# Designing a minibinder against DNA recombination-mediator protein A

The target is DNA recombination-mediator protein A from Schitoviridae.

Target sequence: MKPKIYAGIGSRETPDNVLDAMYSIGYSMAEQGWGLRSGHAPGADTAFENGCIAAGGLKEIFVPWKGFEGAPGMHPAYSVPKFDDHLMAIAARFHPAWERCKDGARKLHARNVCQLMGRDPRNPLMTSVVIGWTRGAKGEGGTGQAFRIARHYNIPIFDLADPAQWDHLAKFVENFNK

Starting minibinder: MKLTKEEKKELFEAAYKFVKENGGSPSNERAGILFGAPYSTSKKYGIPFKEVYKIFKENAKELLKEFKEYIKKKK

Every structure here is a computed model, and every gain or loss in binding is an estimate, not a measurement.

## Trial 1: Ser27Asp and Asn28Phe

Together, Ser27Asp and Asn28Phe are predicted to diminish binding. In the starting design's second helix, Ser27 grazes the target's Pro163, Ala164 and Asp167, while Asn28 rests against Pro163. The variant cannot be placed reliably on the target. A phenyl ring may be too bulky beside the proline, but the two effects cannot be separated. The starting design remains the incumbent.

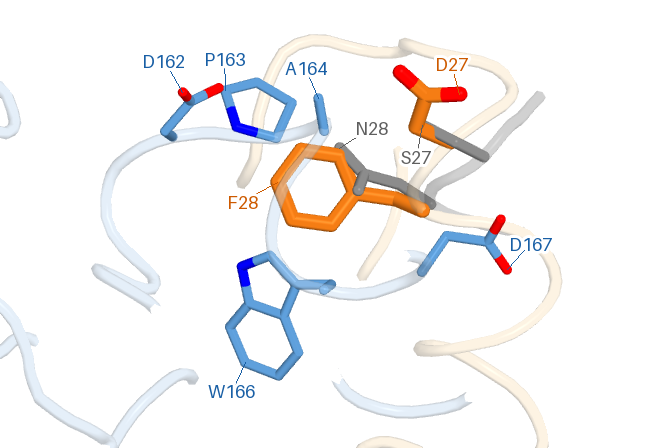
Ser27Asp and Asn28Phe near the target's Pro163, Trp166 and Asp167, with old side chains in gray, new ones in orange and target residues in blue. These views use one predicted model apiece and draw its polar contacts as dashes; the text goes by what most predictions agree on, which may be fewer bonds.

## Trial 2: Phe35Leu and Ser40Thr

The predicted effect of Phe35Leu with Ser40Thr is negative. Phe35, in the second helix, lies against the target's Ala21, Ile25 and Trp166 and makes a backbone hydrogen bond to Ser24. Binder Ser40 only brushes the target's Asp20. Leucine is still hydrophobic and threonine keeps the hydroxyl, so the loss has no obvious chemical cause, and the new model is too uncertain to supply one.

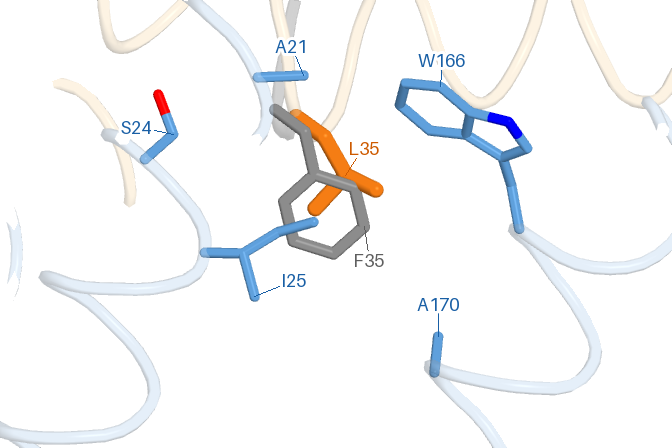
Phe35Leu beside the target's Ala21, Ser24, Ile25, Trp166 and Ala170.

## Trial 3: Arg30Asn

Arg30Asn alone is predicted to weaken binding. From the second helix, Arg30 forms salt bridges with the target's Asp167 and Glu174. Asparagine is short and neutral, and the variant has no dependable bound arrangement. This acidic patch probably suits arginine's reach and positive charge.

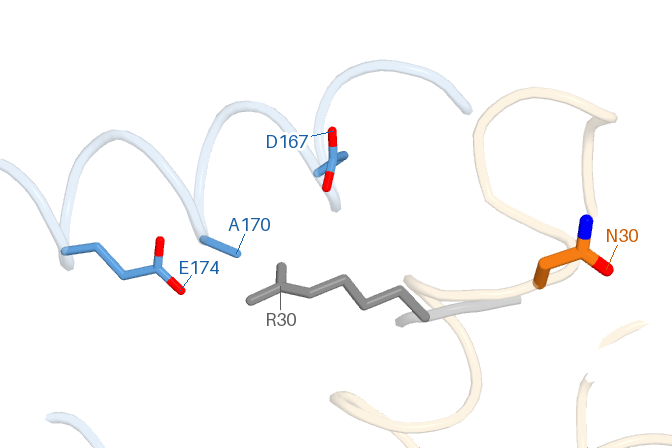
Arg30Asn, overlaid on the incumbent's pose, with the target's Asp167, Ala170 and Glu174.

## Trial 4: Glu21Lys and Phe35Arg

With Glu21Lys and Phe35Arg, the design is a poorer predicted binder. Glu21, in the first helix, hydrogen-bonds to the target's Asn17, and lysine reverses its charge. Arginine at binder position 35 brings a charged group to the nonpolar patch around the target's Ile25 and Trp166. Either could be responsible, and the new contacts are unresolved.

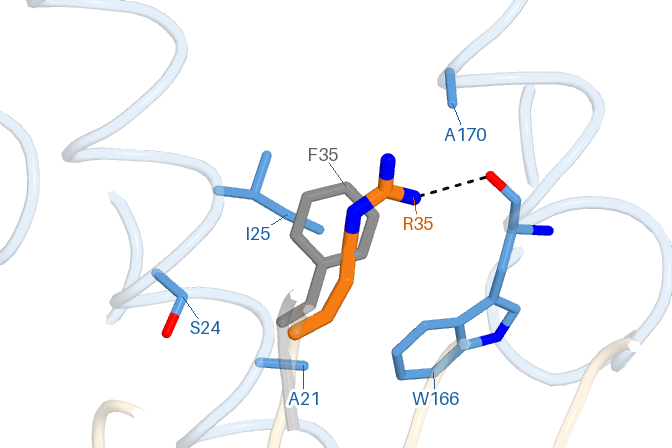
Phe35Arg with the target's Ala21, Ser24, Ile25, Trp166 and Ala170.

## Trial 5: Phe18Asn and Ser27Asn

Phe18Asn plus Ser27Asn is predicted to diminish binding. Phe18 extends from the first helix to meet the target's Trp166, whereas Ser27 makes little contact. No trustworthy complex emerges. Trading a large hydrophobic ring for a small amide seems the likelier cost, although neither replacement is tested alone.

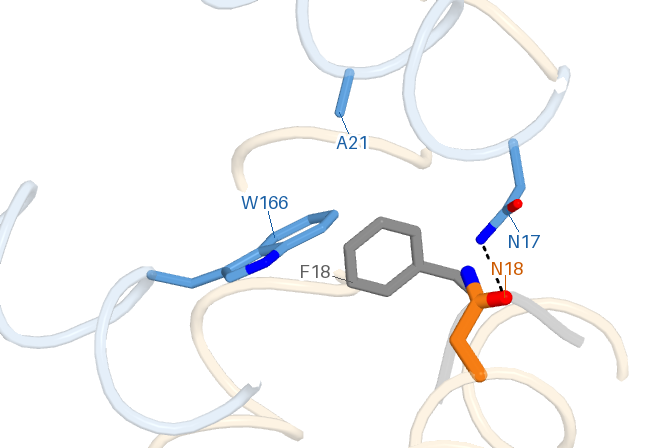
Phe18Asn near the target's Asn17, Ala21 and Trp166.

## Trial 6: Glu21Arg and Phe49Leu

For Glu21Arg with Phe49Leu, the predicted effect is negative. Phe49, in the third helix, covers the target's Tyr23, Ser24 and Tyr27, and leucine has less surface to offer those tyrosines. Arginine also removes the binder carboxylate that hydrogen-bonds to the target's Asn17. With the variant's placement in doubt, both explanations remain possible.

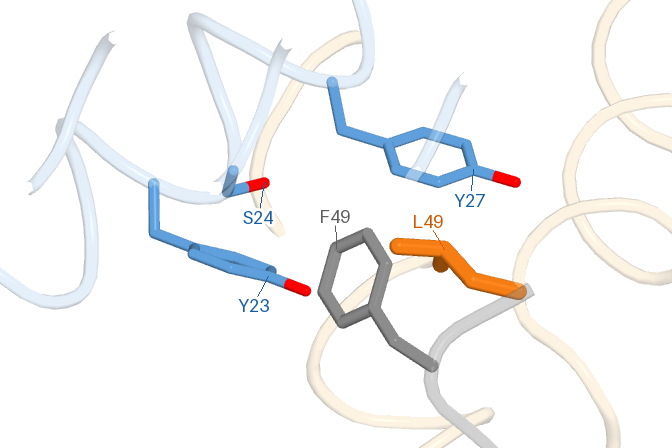
Phe49Leu beside the target's Tyr23, Ser24 and Tyr27.

## Trial 7: Phe35Leu and Tyr39Phe

Combining Phe35Leu and Tyr39Phe gives a poorer predicted binder. Tyr39, in the second helix, leans on the target's Asp20 and Tyr23. Phenylalanine removes its hydroxyl, which may suit the neighboring acid, while leucine shrinks the binder side chain facing the target's Trp166. The model is too unreliable to show which matters, so the starting design is still the incumbent.

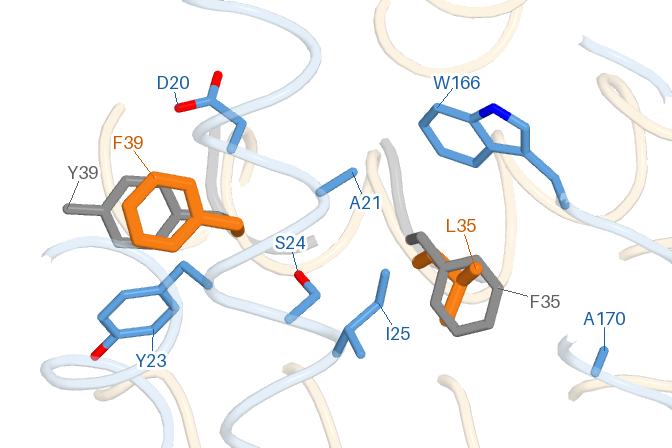
Phe35Leu and Tyr39Phe with the target's Asp20, Ala21, Tyr23, Ser24, Ile25 and Trp166.

## Trial 8: Asn22Gln

Asn22Gln is predicted to strengthen binding. In the first helix, Asn22 only skims the target's Asn17, Val18, Leu160, Pro163 and Trp166. Gln22 forms a hydrogen bond to Trp166. The amide chemistry is the same, so the extra methylene probably helps by bringing a partner within reach. This variant becomes the incumbent.

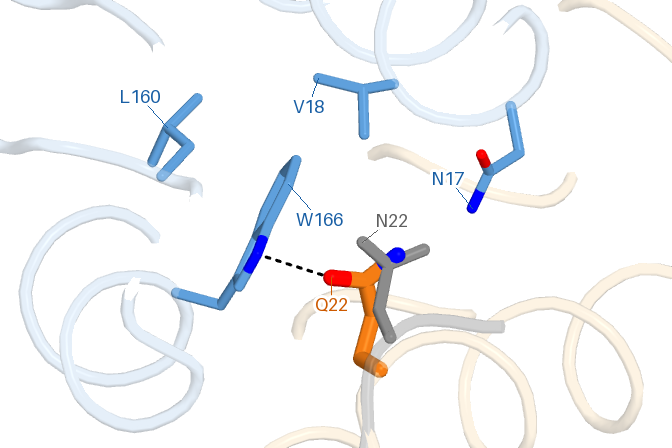
Asn22Gln among the target's Asn17, Val18, Leu160 and Trp166.

## Trial 9: Asn28Val and Phe35Leu

Asn28Val with Phe35Leu is predicted to boost binding greatly. Where Asn28 hardly reaches the target's Pro163 and Trp166 in the incumbent, Val28 nestles against both rings, a natural setting for a compact hydrophobic group. Leu35 keeps the contacts with the target's Ala21, Ile25 and Trp166 and the backbone hydrogen bond to Ser24, but loses Ala170.

Elsewhere, binder Phe18 meets the target's Asn17, binder Lys50 meets the target's Tyr27, and binder Ser27 hydrogen-bonds to the backbone of the target's Pro163. Arg30 gives up its salt bridge to the target's Glu174. Since Phe35Leu appears in two earlier losses, valine is the more plausible source of the gain, though it is not isolated. Both replacements enter the incumbent.

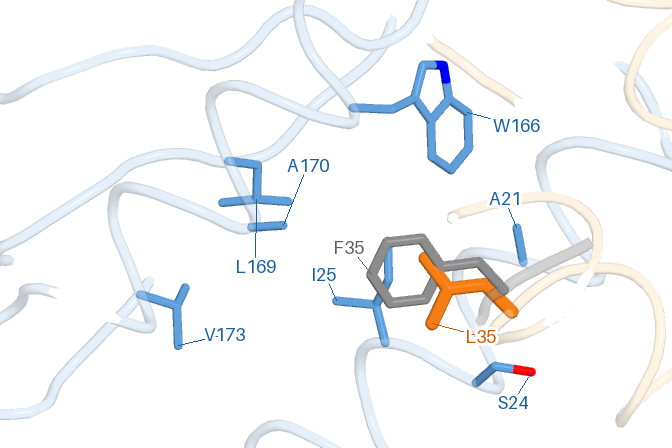
Phe35Leu amid the target's Ala21, Ser24, Ile25, Trp166, Leu169, Ala170 and Val173.

## Trial 10: Phe18Leu and Phe49Met

The predicted effect of Phe18Leu and Phe49Met is strongly negative. Phe18 now touches the target's Asn17, Ala21 and Trp166, and Phe49 still spans its Tyr23, Ser24 and Tyr27. The variant finds no convincing position on the target. Both new side chains are hydrophobic, which suggests that a flat aromatic shape matters at one or both sites.

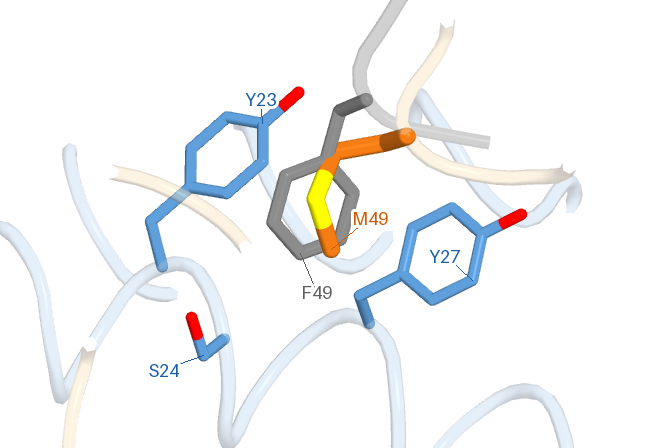
Phe49Met next to the target's Tyr23, Ser24 and Tyr27.

## Trial 11: Ser25Tyr

On its own, Ser25Tyr is predicted to weaken binding sharply. Ser25 sits in the loop between the first two helices, just grazing the target's Pro163. Tyr25 makes fuller contact with that proline, so the contacts do not explain the loss. The loop may simply need a small residue here.

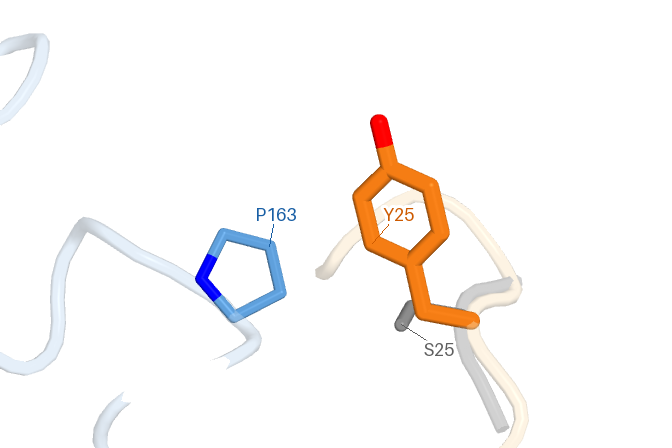
Ser25Tyr beside the target's Pro163.

## Trial 12: Glu21Gln and Phe49Leu

Glu21Gln with Phe49Leu makes a much poorer predicted binder. Glu21 both touches and hydrogen-bonds to the target's Asn17, and glutamine could in principle do the same. Leu49 again removes the ring facing the target's Tyr23 and Tyr27. The new interface cannot be read with confidence. Suspicion falls on the lost ring, but the lost negative charge may also contribute.

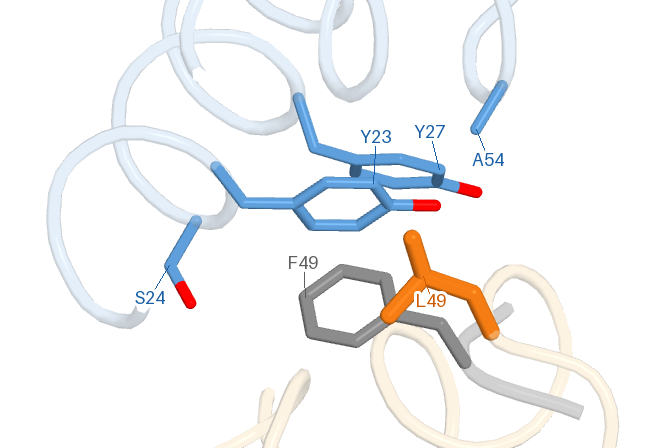
Phe49Leu, overlaid on the incumbent's pose, with the target's Tyr23, Ser24, Tyr27 and Ala54.

## Trial 13: Ser25Lys and Val28Ile

Ser25Lys and Val28Ile together are predicted to diminish binding greatly. Both enlarge side chains near the target's Pro163, and the variant has no reliable placement. Isoleucine might overfill the space Val28 occupies against the target's Pro163 and Trp166. However, enlarging Ser25 is costly by itself in trial 11, so lysine could account for the result.

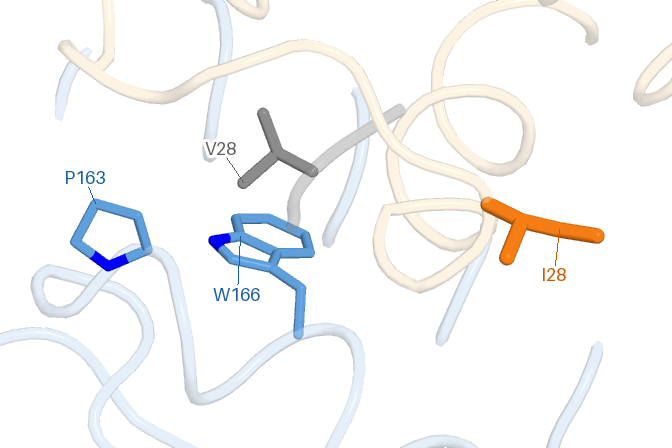
Val28Ile, overlaid on the incumbent's pose, with the target's Pro163 and Trp166.

## Trial 14: Ser27Glu and Leu35Phe

Ser27Glu with Leu35Phe is predicted to boost binding. Ser27's hydrogen bond to the target's Pro163 backbone gives way to Glu27 resting on Ala164 and forming a backbone-to-backbone hydrogen bond with Asp167. The restored Phe35 keeps leucine's contacts and extends to the target's Leu169, Ala170 and Val173, apparently filling the hydrophobic patch more completely.

Binder Arg30 regains its salt bridge to the target's Glu174 and lies along Ala170 and Lys171, while binder Phe18 loses contact with the target's Asn17. Neither replacement can take sole credit, and both join Gln22 and Val28 in the incumbent.

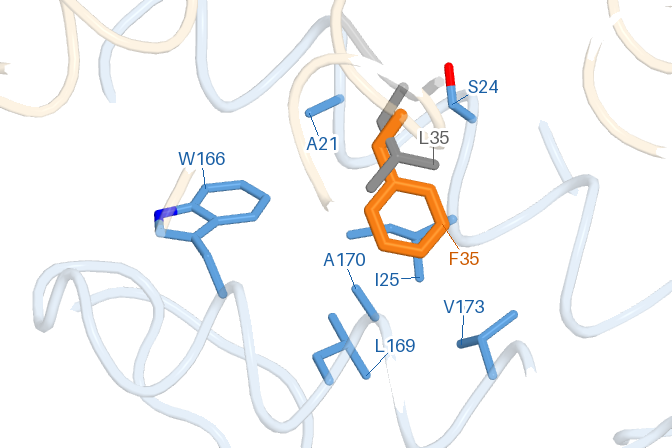
Leu35Phe amid the target's Ala21, Ser24, Ile25, Trp166, Leu169, Ala170 and Val173.

## Trial 15: Gln22Gly and Phe35Glu

Gln22Gly and Phe35Glu have a large negative predicted effect. In this incumbent, Gln22 hydrogen-bonds to the target's Asn17. Glycine removes that side chain and may loosen the first helix, while Glu35 offers a carboxylate to a largely nonpolar patch. Both are plausible penalties, though the model leaves the new contacts uncertain.

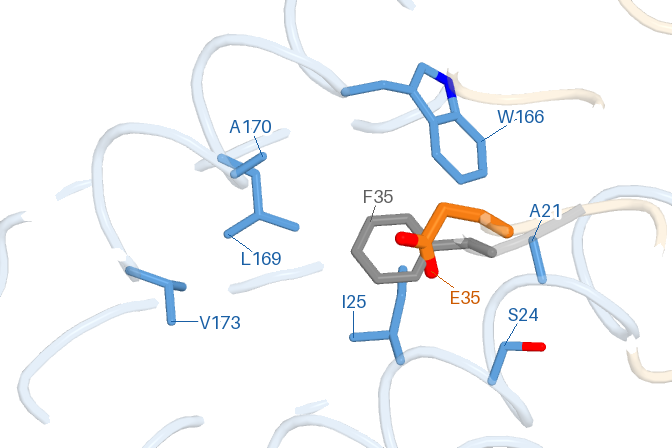
Phe35Glu with the target's Ala21, Ile25, Trp166, Leu169, Ala170 and Val173.

## Trial 16: Glu27Asp and Tyr53Lys

The pair Glu27Asp and Tyr53Lys is predicted to weaken binding. Asp27 preserves glutamate's contacts with the target's Ala164 and Asp167. In the third helix, Tyr53 lies against the target's Tyr27, Ser28 and Glu31 and hydrogen-bonds to the latter two. Lys53 keeps the Tyr27 contact and the Ser28 hydrogen bond but loses Glu31, despite their opposite charges. Binder Phe18 regains contact with the target's Asn17. The reduced contact at position 53 is the likelier cause, although the replacements are not separated.

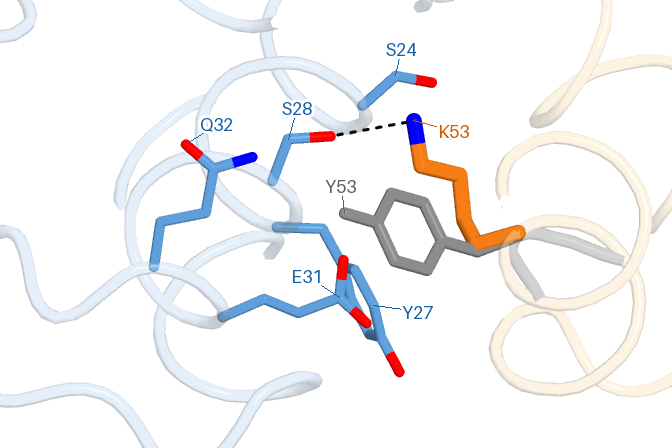
Tyr53Lys near the target's Ser24, Tyr27, Ser28, Glu31 and Gln32.

## Trial 17: Arg30Trp

Arg30Trp gives a far poorer predicted binder. Arg30 bridges to the target's Asp167 and Glu174 and lies along Ala170 and Lys171, despite sharing the lysine's charge. Tryptophan relieves that possible repulsion but cannot form salt bridges, and no credible complex results. With both a small and a large neutral residue faring worse, positive charge appears to be important here.

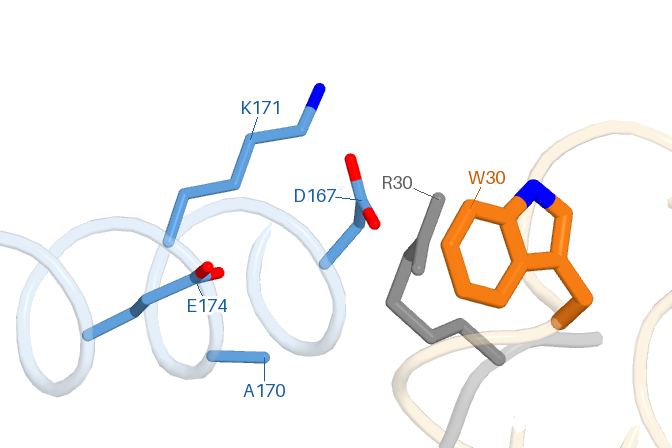
Arg30Trp with the target's Asp167, Ala170, Lys171 and Glu174.

## What this target wants from a binder

The best design is the one from trial 14, a far better predicted binder than the start, with a confidently modelled interface. It carries Asn22Gln, Ser27Glu and Asn28Val, with position 35 back at phenylalanine.

Final sequence: MKLTKEEKKELFEAAYKFVKEQGGSPEVERAGILFGAPYSTSKKYGIPFKEVYKIFKENAKELLKEFKEYIKKKK

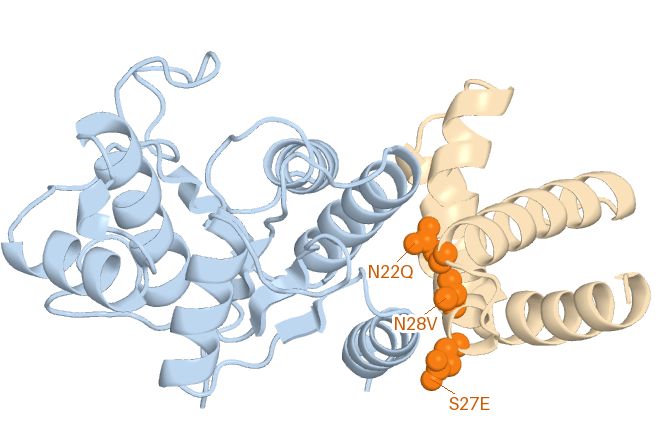
The final complex, with the target in pale blue, the binder in pale orange and side chains that differ from the start as orange spheres.

The predictions favor hydrophobic cover around the target's Trp166, supplied by binder Phe18, Val28, Ala31 and Phe35. Compact valine suits position 28, beside the target's Pro163. At position 35, leucine can be accommodated, but phenylalanine reaches more of the patch. Around the target's Tyr23 and Tyr27, the models favor keeping the binder's aromatic Tyr39, Phe49 and Tyr53, though the evidence comes from paired replacements.

Among polar contacts, the clearest predicted preferences are arginine at binder position 30, facing the target's Asp167 and Glu174, and glutamine over asparagine at 22, within reach of its Asn17 or Trp166. Binder Glu21 also meets the target's Asn17, and binder Lys57 pairs with its Glu31. Binder Glu27 rests on the target's Ala164, but its hydrogen bond uses the backbone, so a need for its charge is not established.

The predictions argue against neutral residues at binder position 30 and large side chains at loop position 25. More tentatively, they disfavor charge at 35, anything bulkier than valine at 28, and the loss of aromatic rings at 18, 49 and 53.